The target is the bacterial small ribosomal subunit protein bS20.

Target sequence: MAHHKSAIKRIRTEQKARSRNRYYKRRVKEAIKSVLSSQNKEEALENFKRTVSLLDKLVNKRIFHRNKAANRKAKLARYINSLEQ

Starting nanobody, numbered sequentially along its chain: QVQLVESGGGLVQAGGSLRLSCAASGFPDDNYDFAWFRRAPGKEREFVAAILSIIDTTFYTDSVKGRFTISRDHAKNTVSLQMNSLRPEDTAVYYCAAKRQGLLNKRPEAYKYWGQGTRVTVSA

Modelled complex:
Amino acid sequence: MAHHKSAIKRIRTEQKARSRNRYYKRRVKEAIKSVLSSQNKEEALENFKRTVSLLDKLVNKRIFHRNKAANRKAKLARYINSLEQ
Amino acid sequence: QVQLVESGGGLVQAGGSLRLSCAASGFPDDNYDFAWFRRAPGKEREFVAAILSIIDTTFYTDSVKGRFTISRDHAKNTVSLQMNSLRPEDTAVYYCAAKRQGLLNKRPEAYKYWGQGTRVTVSA
């Protein structure tokens, strides 16, 4: 196995991982936007449940860091709880 | 005392760029949402963009999406609107507005604090 082919494989693996990570980070961003663009607290809670599910899935896939996901969930939960009906 | 002061308006040719700035002062904490609205001659104020206090989340009306970017500099207490690829239909007085932290709201009536506005004219 030549050094050159091994280096090319590493570059392609890194590019694929970066593309996947951008995709899922975009999905997280859009999920958070859905919470914040809700019309009322009940809708915001529904969108929040879906956002939590996405974050948990991405943590399990090692795409999103556990502590970052926990911080996002806690911030959104406090935000929603501060809303008036 | 809460104040919002817009600047950066002017005359620009179609396809050009402008950067609007909103100096925000007197707010008691960081739990405020900011938005840009615009009023074209003979029209009502319409929503352009918002930046919500929770993780600086941004929203745009469809007609400006991809051309305008709202941002916030927490150190300078400024909210900016970078306007690229300007069109004649973007001609309006642009207003910076603020409300207490909450859900996105595109209605001007939801915003308690307003700047005086800055005029943007886009010539053909």
């Amino acid at each position: 196995m030549a050094h050159h082919k091994s280096a090319i494989k590493r570059i392609r693996t890194e590019q694929k991982a970066r593309s996947r990570n951008r995709y899922y980070k975009r999905r997280v961003k859009e999920a958070i936007k859905s919470v914040l663009s809700s019309q009322n607290k009940e809708e915001a809670l529904e969108n929040f449940k879906r956002t939590v599910s996405l974050l948990d899935k991405l943590v399990n896939k090692r795409i999103f860091h556990r502590n970052k996901a926990a911080n996002r969930k806690a911030k959104l939960a406090r935000y929603i709880n501060s809303l008036e009906q | 005392q809460v104040q919002l002061v817009e600047s950066g308006g002017g005359l620009v040719q179609a396809g050009g760029s402008l950067r609007l700035s909103c100096a925000a002062s007197g707010f008691p904490d960081d739990n405020y949402d900011f938005a840009w609205f615009r009023r074209a001659p003979g029209k009502e104020r319409e929503f352009v963009a918002a930046i919500l206090s929770i993780i600086d989340t941004t929203f745009y009306t469809d007609s400006v999406k991809g051309r305008f970017t709202i941002s916030r500099d927490h150190a300078k207490n400024t909210v900016s609107l970078q306007m690229n690829s300007l069109r004649p239909e973007d001609t309006a007085v642009y207003y910076c507005a603020a409300k207490r932290q909450g859900l996105l709201n595109k209605r001007p009536e939801a915003y308690k604090y307003w700047g005086q506005g800055t005029r943007v004219t886009v010539s053909a």

All structures and binding outcomes here are computed predictions, not measurements.

## Step 1: Phe59Met

What happens when the starting nanobody, the first working design, takes Phe59Met in CDR2?

It is predicted to bind much more weakly, and the mutation is dropped. Phe59 rests against the target's Lys33, Leu36 and Ser37, while the methionine variant cannot be placed reliably. A flexible chain probably covers this helical surface less well than a flat ring.

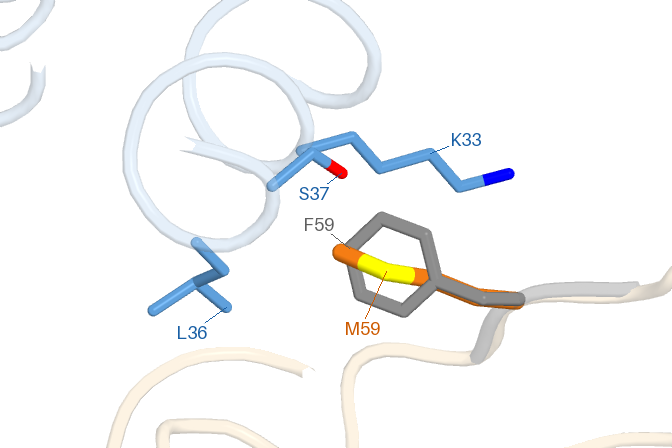
Phe59Met, with the old side chain in gray, the new one in orange and target residues Lys33, Leu36 and Ser37 in blue. Throughout, dashed lines are the polar contacts of just the one model drawn; the text goes by what most predictions agree on, which may be fewer bonds.

## Step 2: Leu52Trp

How does the larger side chain of Leu52Trp fare in CDR2?

It is predicted to impair binding, so leucine stays. Leu52 touches the target's Leu36, a natural pairing of nonpolar groups. With tryptophan the binding mode becomes uncertain, perhaps because the double ring needs more room than the site offers.

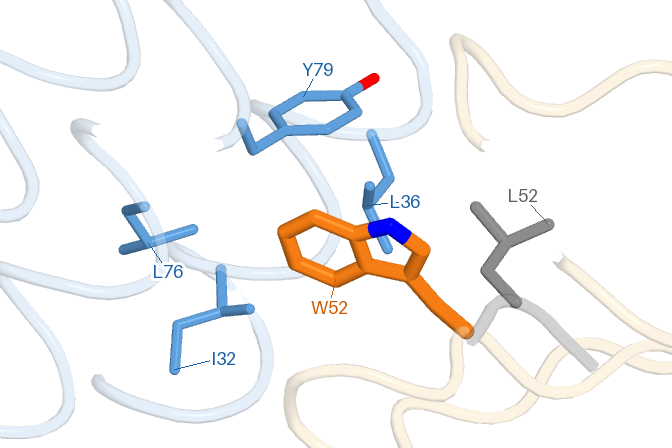
Leu52Trp with target residues Ile32, Leu36, Leu76 and Tyr79.

## Step 3: Leu103Val

What does Leu103Val do in CDR3?

The modelled interaction gets far weaker, and the working design is unchanged. Leu103 lies against the target's Leu36, Ser38, Asn40, Tyr79 and Leu83, and its backbone hydrogen-bonds to that tyrosine. The variant yields no dependable complex; valine may be too short to span this patch.

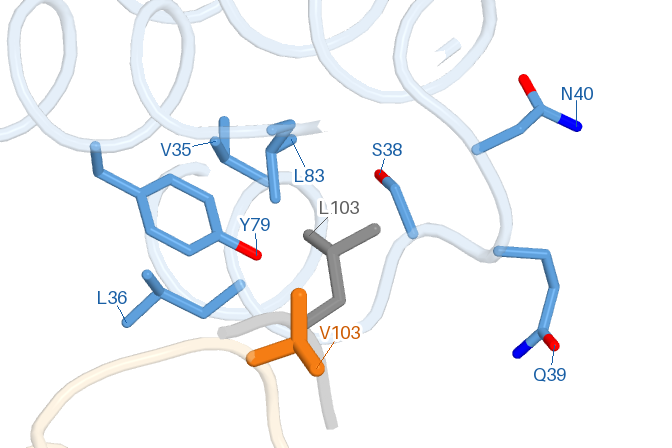
Leu103Val among target residues including Leu36, Ser38, Asn40, Tyr79 and Leu83.

## Step 4: Leu104Phe

Does Leu104Phe, at the next CDR3 position, make a difference?

The mutation is predicted to be neutral and is not adopted. Both residues form a backbone-to-backbone hydrogen bond with the target's Leu36, though phenylalanine gives up leucine's contact with target Ser37. This suggests that the main-chain bond matters more than that contact.

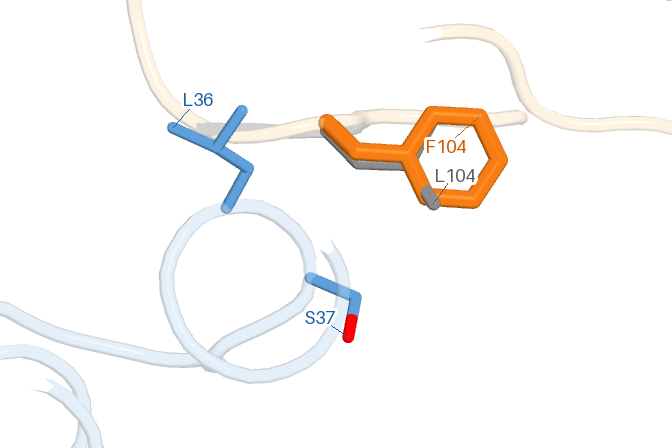
Leu104Phe beside target residues Leu36 and Ser37.

## Step 5: Gly102Met

What if Gly102Met adds a side chain to CDR3?

The change is computed to be unfavorable, so glycine remains. Gly102 hydrogen-bonds through its backbone to the target's Tyr79, whereas the variant has no clear placement. The loop may rely on glycine's small size or backbone freedom to approach the tyrosine.

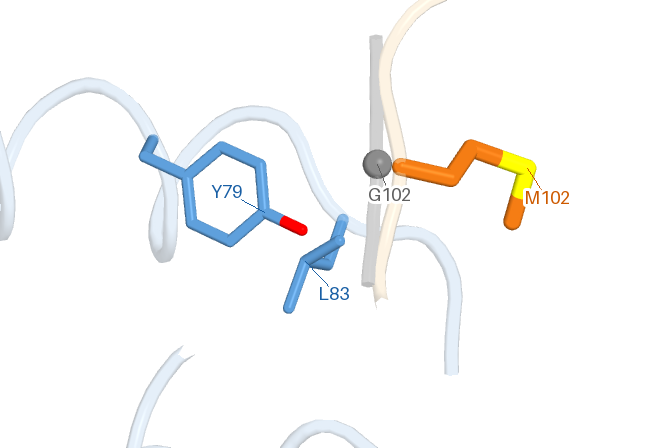
Gly102Met with target residues Tyr79 and Leu83.

## Step 6: Gly102Leu

How does a branched residue behave there, with Gly102Leu?

It is predicted to be strongly deleterious and is discarded. No trustworthy arrangement emerges to preserve the hydrogen bond to target Tyr79. Leucine is less pliable than methionine, which could make it even harder to accommodate.

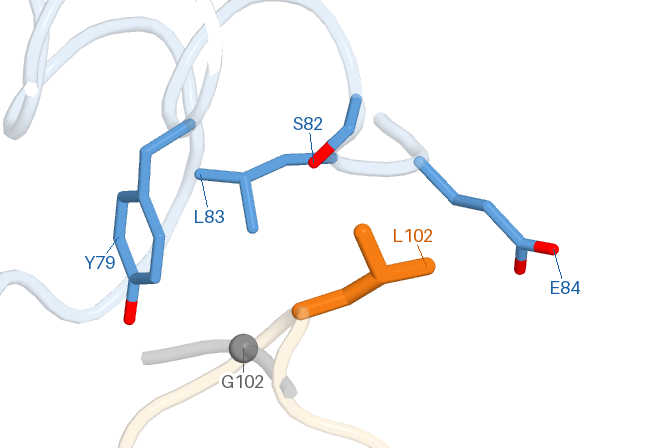
Gly102Leu laid onto the earlier design's pose, with target residues Tyr79, Ser82, Leu83 and Glu84.

## Step 7: Leu52Val

Back in CDR2, what comes of shortening a side chain with Leu52Val?

Predicted binding is about the same, and the working design keeps leucine. Valine still reaches the target's Leu36. Taken with the tryptophan result, this suggests that a modest aliphatic residue is enough here and much more bulk is a liability.

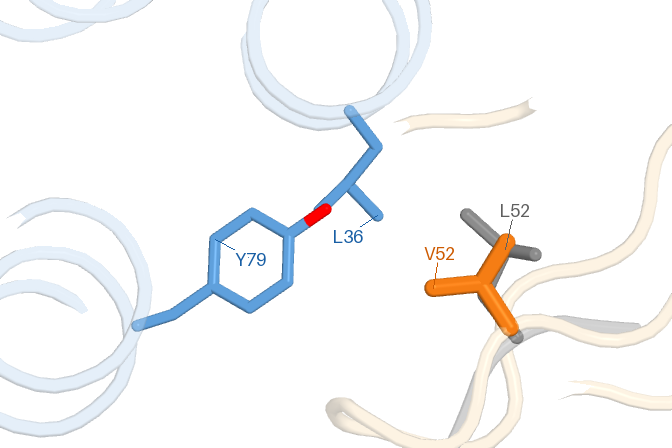
Leu52Val with target residues Leu36 and Tyr79.

## Step 8: Gln101Ile

What is the effect of making a polar CDR3 residue nonpolar with Gln101Ile?

The nanobody is predicted to bind far more weakly, so glutamine is retained. Gln101 leans on the target's Tyr79, but the variant finds no well-defined position. Isoleucine branches close to the backbone and lacks the amide, and either difference might unsettle the loop.

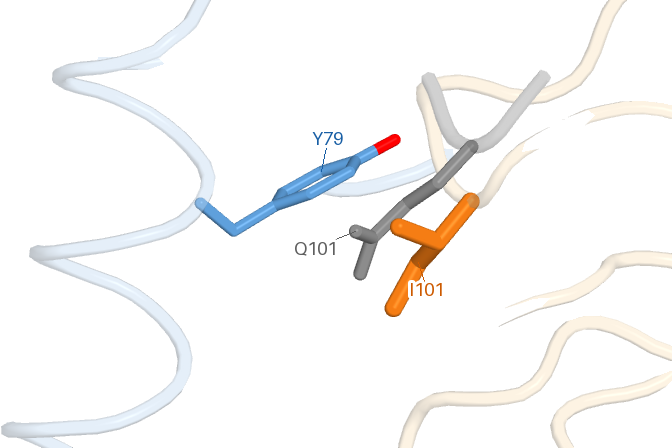
Gln101Ile next to target residue Tyr79.

## Step 9: Gln101Phe

And what about an aromatic ring at the same position, Gln101Phe?

This too is computed to be highly unfavorable and is set aside. A ring could in principle stack on target Tyr79, yet no reliable contact replaces glutamine's. Both nonpolar replacements fare poorly, hinting that glutamine's polarity or slender shape matters.

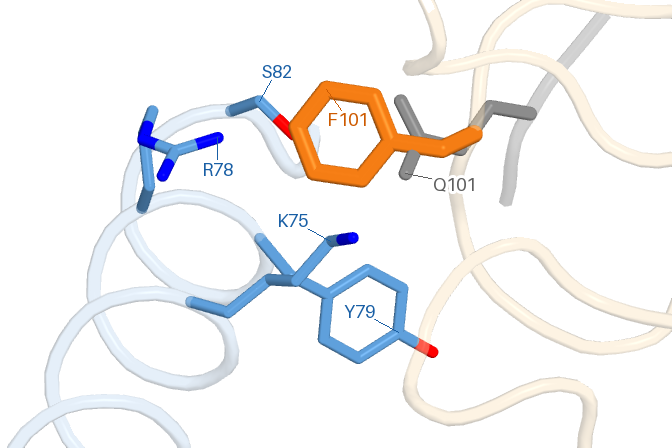
Gln101Phe with target residues Lys75, Arg78, Tyr79 and Ser82.

## Step 10: Leu104Ile

How does CDR3 respond to Leu104Ile, an exchange of isomers?

The modelled interaction becomes much weaker, and leucine stays. Leu104 touches target Ser37 and bonds to the backbone of target Leu36; with isoleucine the complex is uncertain. Since the larger phenylalanine is tolerated, the likely problem is branching beside the main chain, which could distort that hydrogen bond.

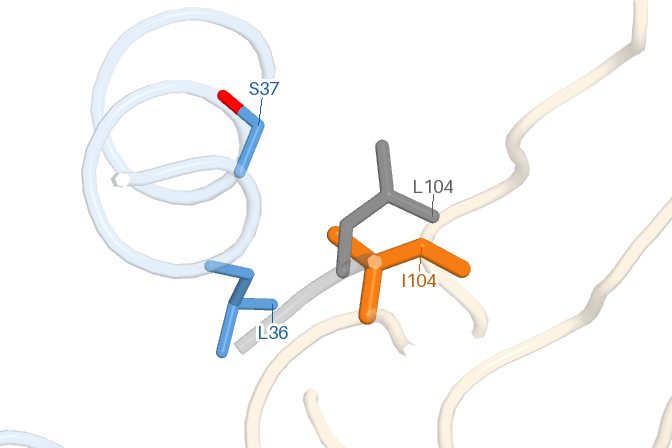
Leu104Ile beside target residues Leu36 and Ser37.

## Step 11: Phe59Ile

What follows when Phe59Ile puts a branched aliphatic residue in CDR2?

It is predicted to impair binding severely and is not kept. The ring's contacts with the target's Lys33, Leu36 and Ser37 give way to an unresolved binding mode. As methionine also falls short, hydrophobicity alone seems insufficient, and the ring's broad face probably counts.

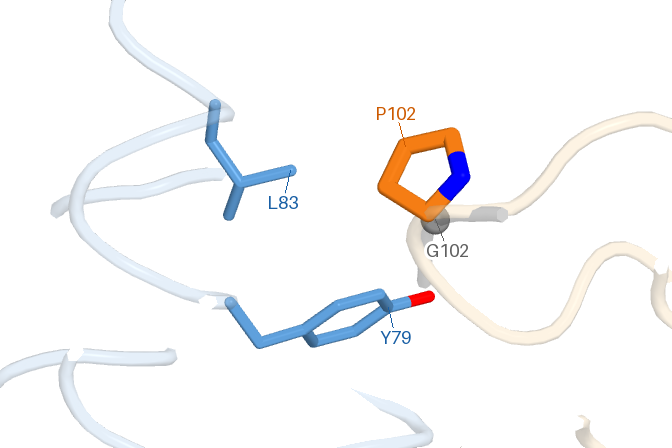
Phe59Ile with target residues Lys33, Leu36 and Ser37.

## Step 12: Gly102Pro

Where does stiffening CDR3 with Gly102Pro lead?

The variant is predicted to bind much more weakly and is rejected. Glycine's backbone bonds to target Tyr79, while the proline version has no credible fit. Proline restricts the backbone and removes its amide hydrogen. Every replacement tried here loses ground, consistent with a loop shape that needs glycine.

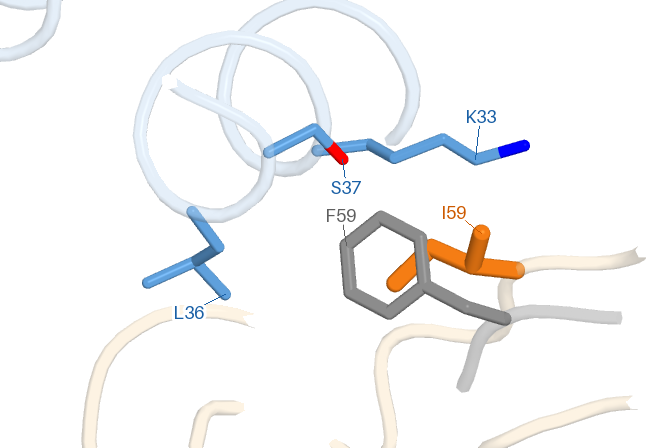
Gly102Pro with target residues Tyr79 and Leu83.

## Step 13: Lys99Arg

Does Lys99Arg, which keeps a positive charge in CDR3, change anything?

It is predicted to improve binding and joins the working design. Neither lysine nor arginine touches the target consistently, so contacts do not explain the gain. An indirect effect on the loop's shape is one possibility.

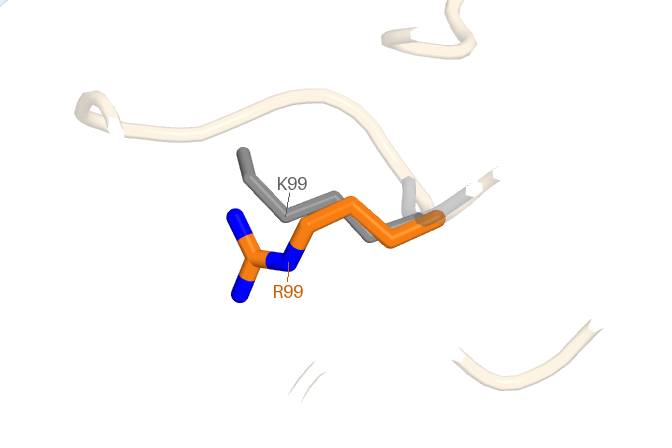
Lys99Arg, with no target residue close enough to be drawn.

## Step 14: Thr57Asp

With Arg99 in place, what does Thr57Asp do in CDR2?

The mutation is predicted to be highly deleterious, so threonine is kept. In the working design Thr57 sits against the target's Leu36, but the aspartate variant cannot be positioned with certainty. Although target Lys33 is nearby, the cost of pressing a charge against leucine may outweigh any attraction.

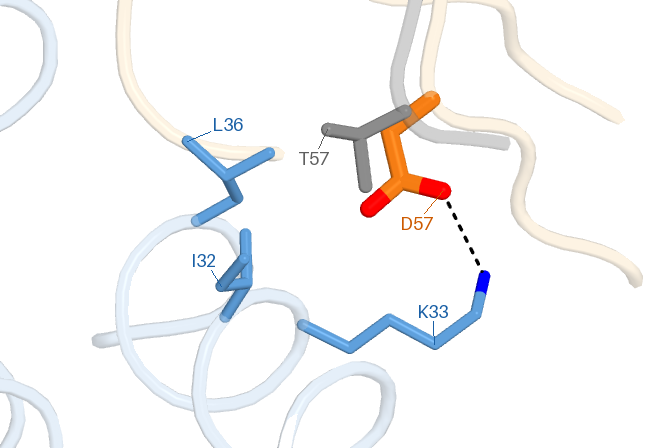
Thr57Asp with target residues Ile32, Lys33 and Leu36.

## Step 15: Ile55Phe

How does the working design take to Ile55Phe in CDR2?

It is predicted to bind much more tightly, and Phe55 is carried forward with Arg99. Just before this step, Ile55 touches only the target's Ile32. Phenylalanine keeps that contact and extends to target Arg72, Lys75 and Leu76, plausibly bridging the helices over nonpolar residues and the hydrocarbon stems of the basic ones. The gain comes even though the binder's Leu103 loses its backbone hydrogen bond to target Tyr79.

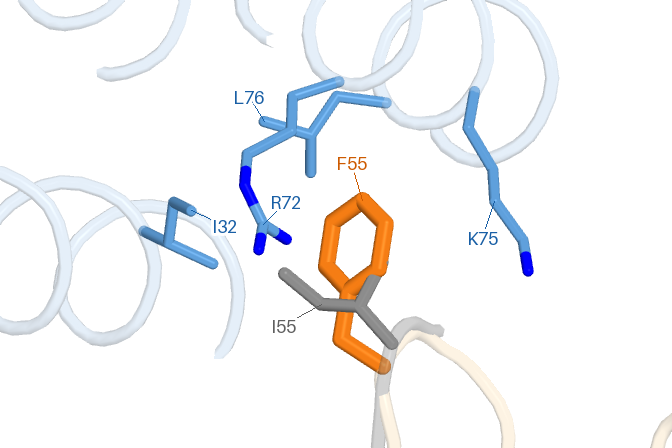
Ile55Phe with target residues Ile32, Arg72, Lys75 and Leu76.

## Step 16: Leu103Asn

What if Leu103Asn brings a polar residue of similar size into CDR3?

The modelled interaction gets weaker, and leucine is retained. Leu103 now nestles among the target's Leu36, Ser38, Asn40, Ala44 and Leu83, whereas asparagine meets only target Tyr79. The binder's Ile54 also loses target Lys75 and Leu76, and its Gln101 loses target Tyr79. An amide apparently suits this patch poorly and lets the wider interface shift.

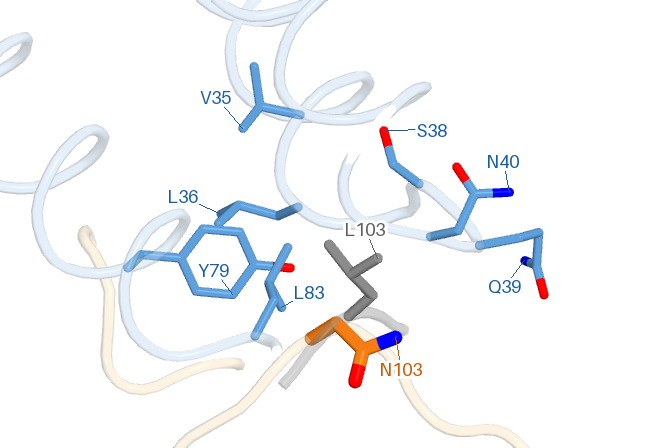
Leu103Asn among target residues including Leu36, Ser38, Asn40, Tyr79 and Leu83.

## Step 17: Ile54Trp

What results from Ile54Trp, which sets another aromatic residue beside Phe55 in CDR2?

It is computed to be very unfavorable, and isoleucine stays. Ile54 contacts the target's Leu36, Lys75, Leu76 and Tyr79. Tryptophan keeps these and adds target Ile32, but the binder's Phe55 loses its own contact with that residue. The large ring may crowd its neighbor, so touching more of the target need not mean a better fit.

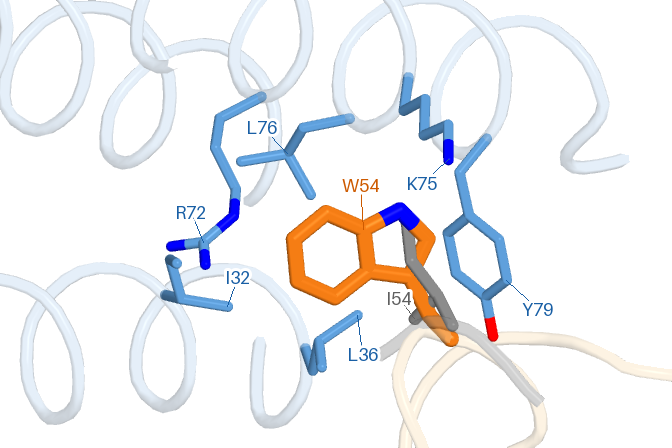
Ile54Trp with target residues Ile32, Leu36, Arg72, Lys75, Leu76 and Tyr79.

## What the target wants

The best design overall is Lys99Arg + Ile55Phe. It is predicted to bind far more tightly than the starting nanobody, with a confidently modelled interface.

Final sequence: QVQLVESGGGLVQAGGSLRLSCAASGFPDDNYDFAWFRRAPGKEREFVAAILSIFDTTFYTDSVKGRFTISRDHAKNTVSLQMNSLRPEDTAVYYCAARRQGLLNKRPEAYKYWGQGTRVTVSA

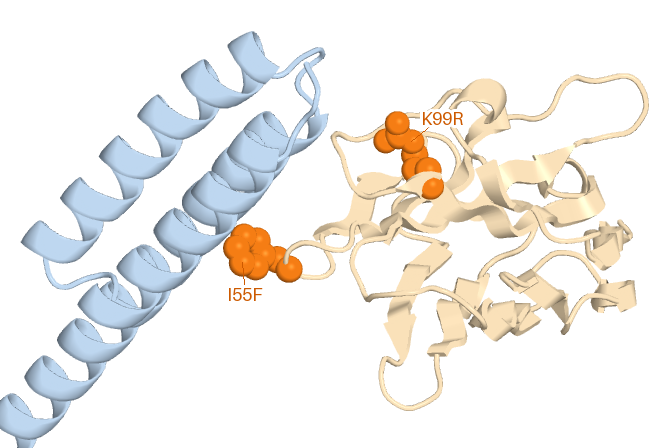
The whole final complex, with the target pale blue, the binder pale orange and the side chains changed by Lys99Arg + Ile55Phe as orange spheres.

The predictions favor a largely nonpolar grip around the target's Leu36, extending to its Ile32, Leu76, Tyr79 and Leu83. In the binder's CDR2, that means phenylalanine at 55 and 59, isoleucine at 54, leucine or valine at 52 and threonine at 57, while the backbone of Thr58 hydrogen-bonds to target Lys33.

In CDR3 they favor arginine at 99, despite its lack of steady contact, with glutamine at 101, glycine at 102 for the backbone bond to target Tyr79, and leucine at 103. Position 104 accepts leucine or phenylalanine, both of which keep the main-chain bond to target Leu36.

The same predictions argue against tryptophan at binder positions 52 and 54, aspartate at 57, removing the ring at 59, nonpolar substitutes at 101, replacing Gly102, a shorter or polar residue at 103, and branching next to the backbone at 104.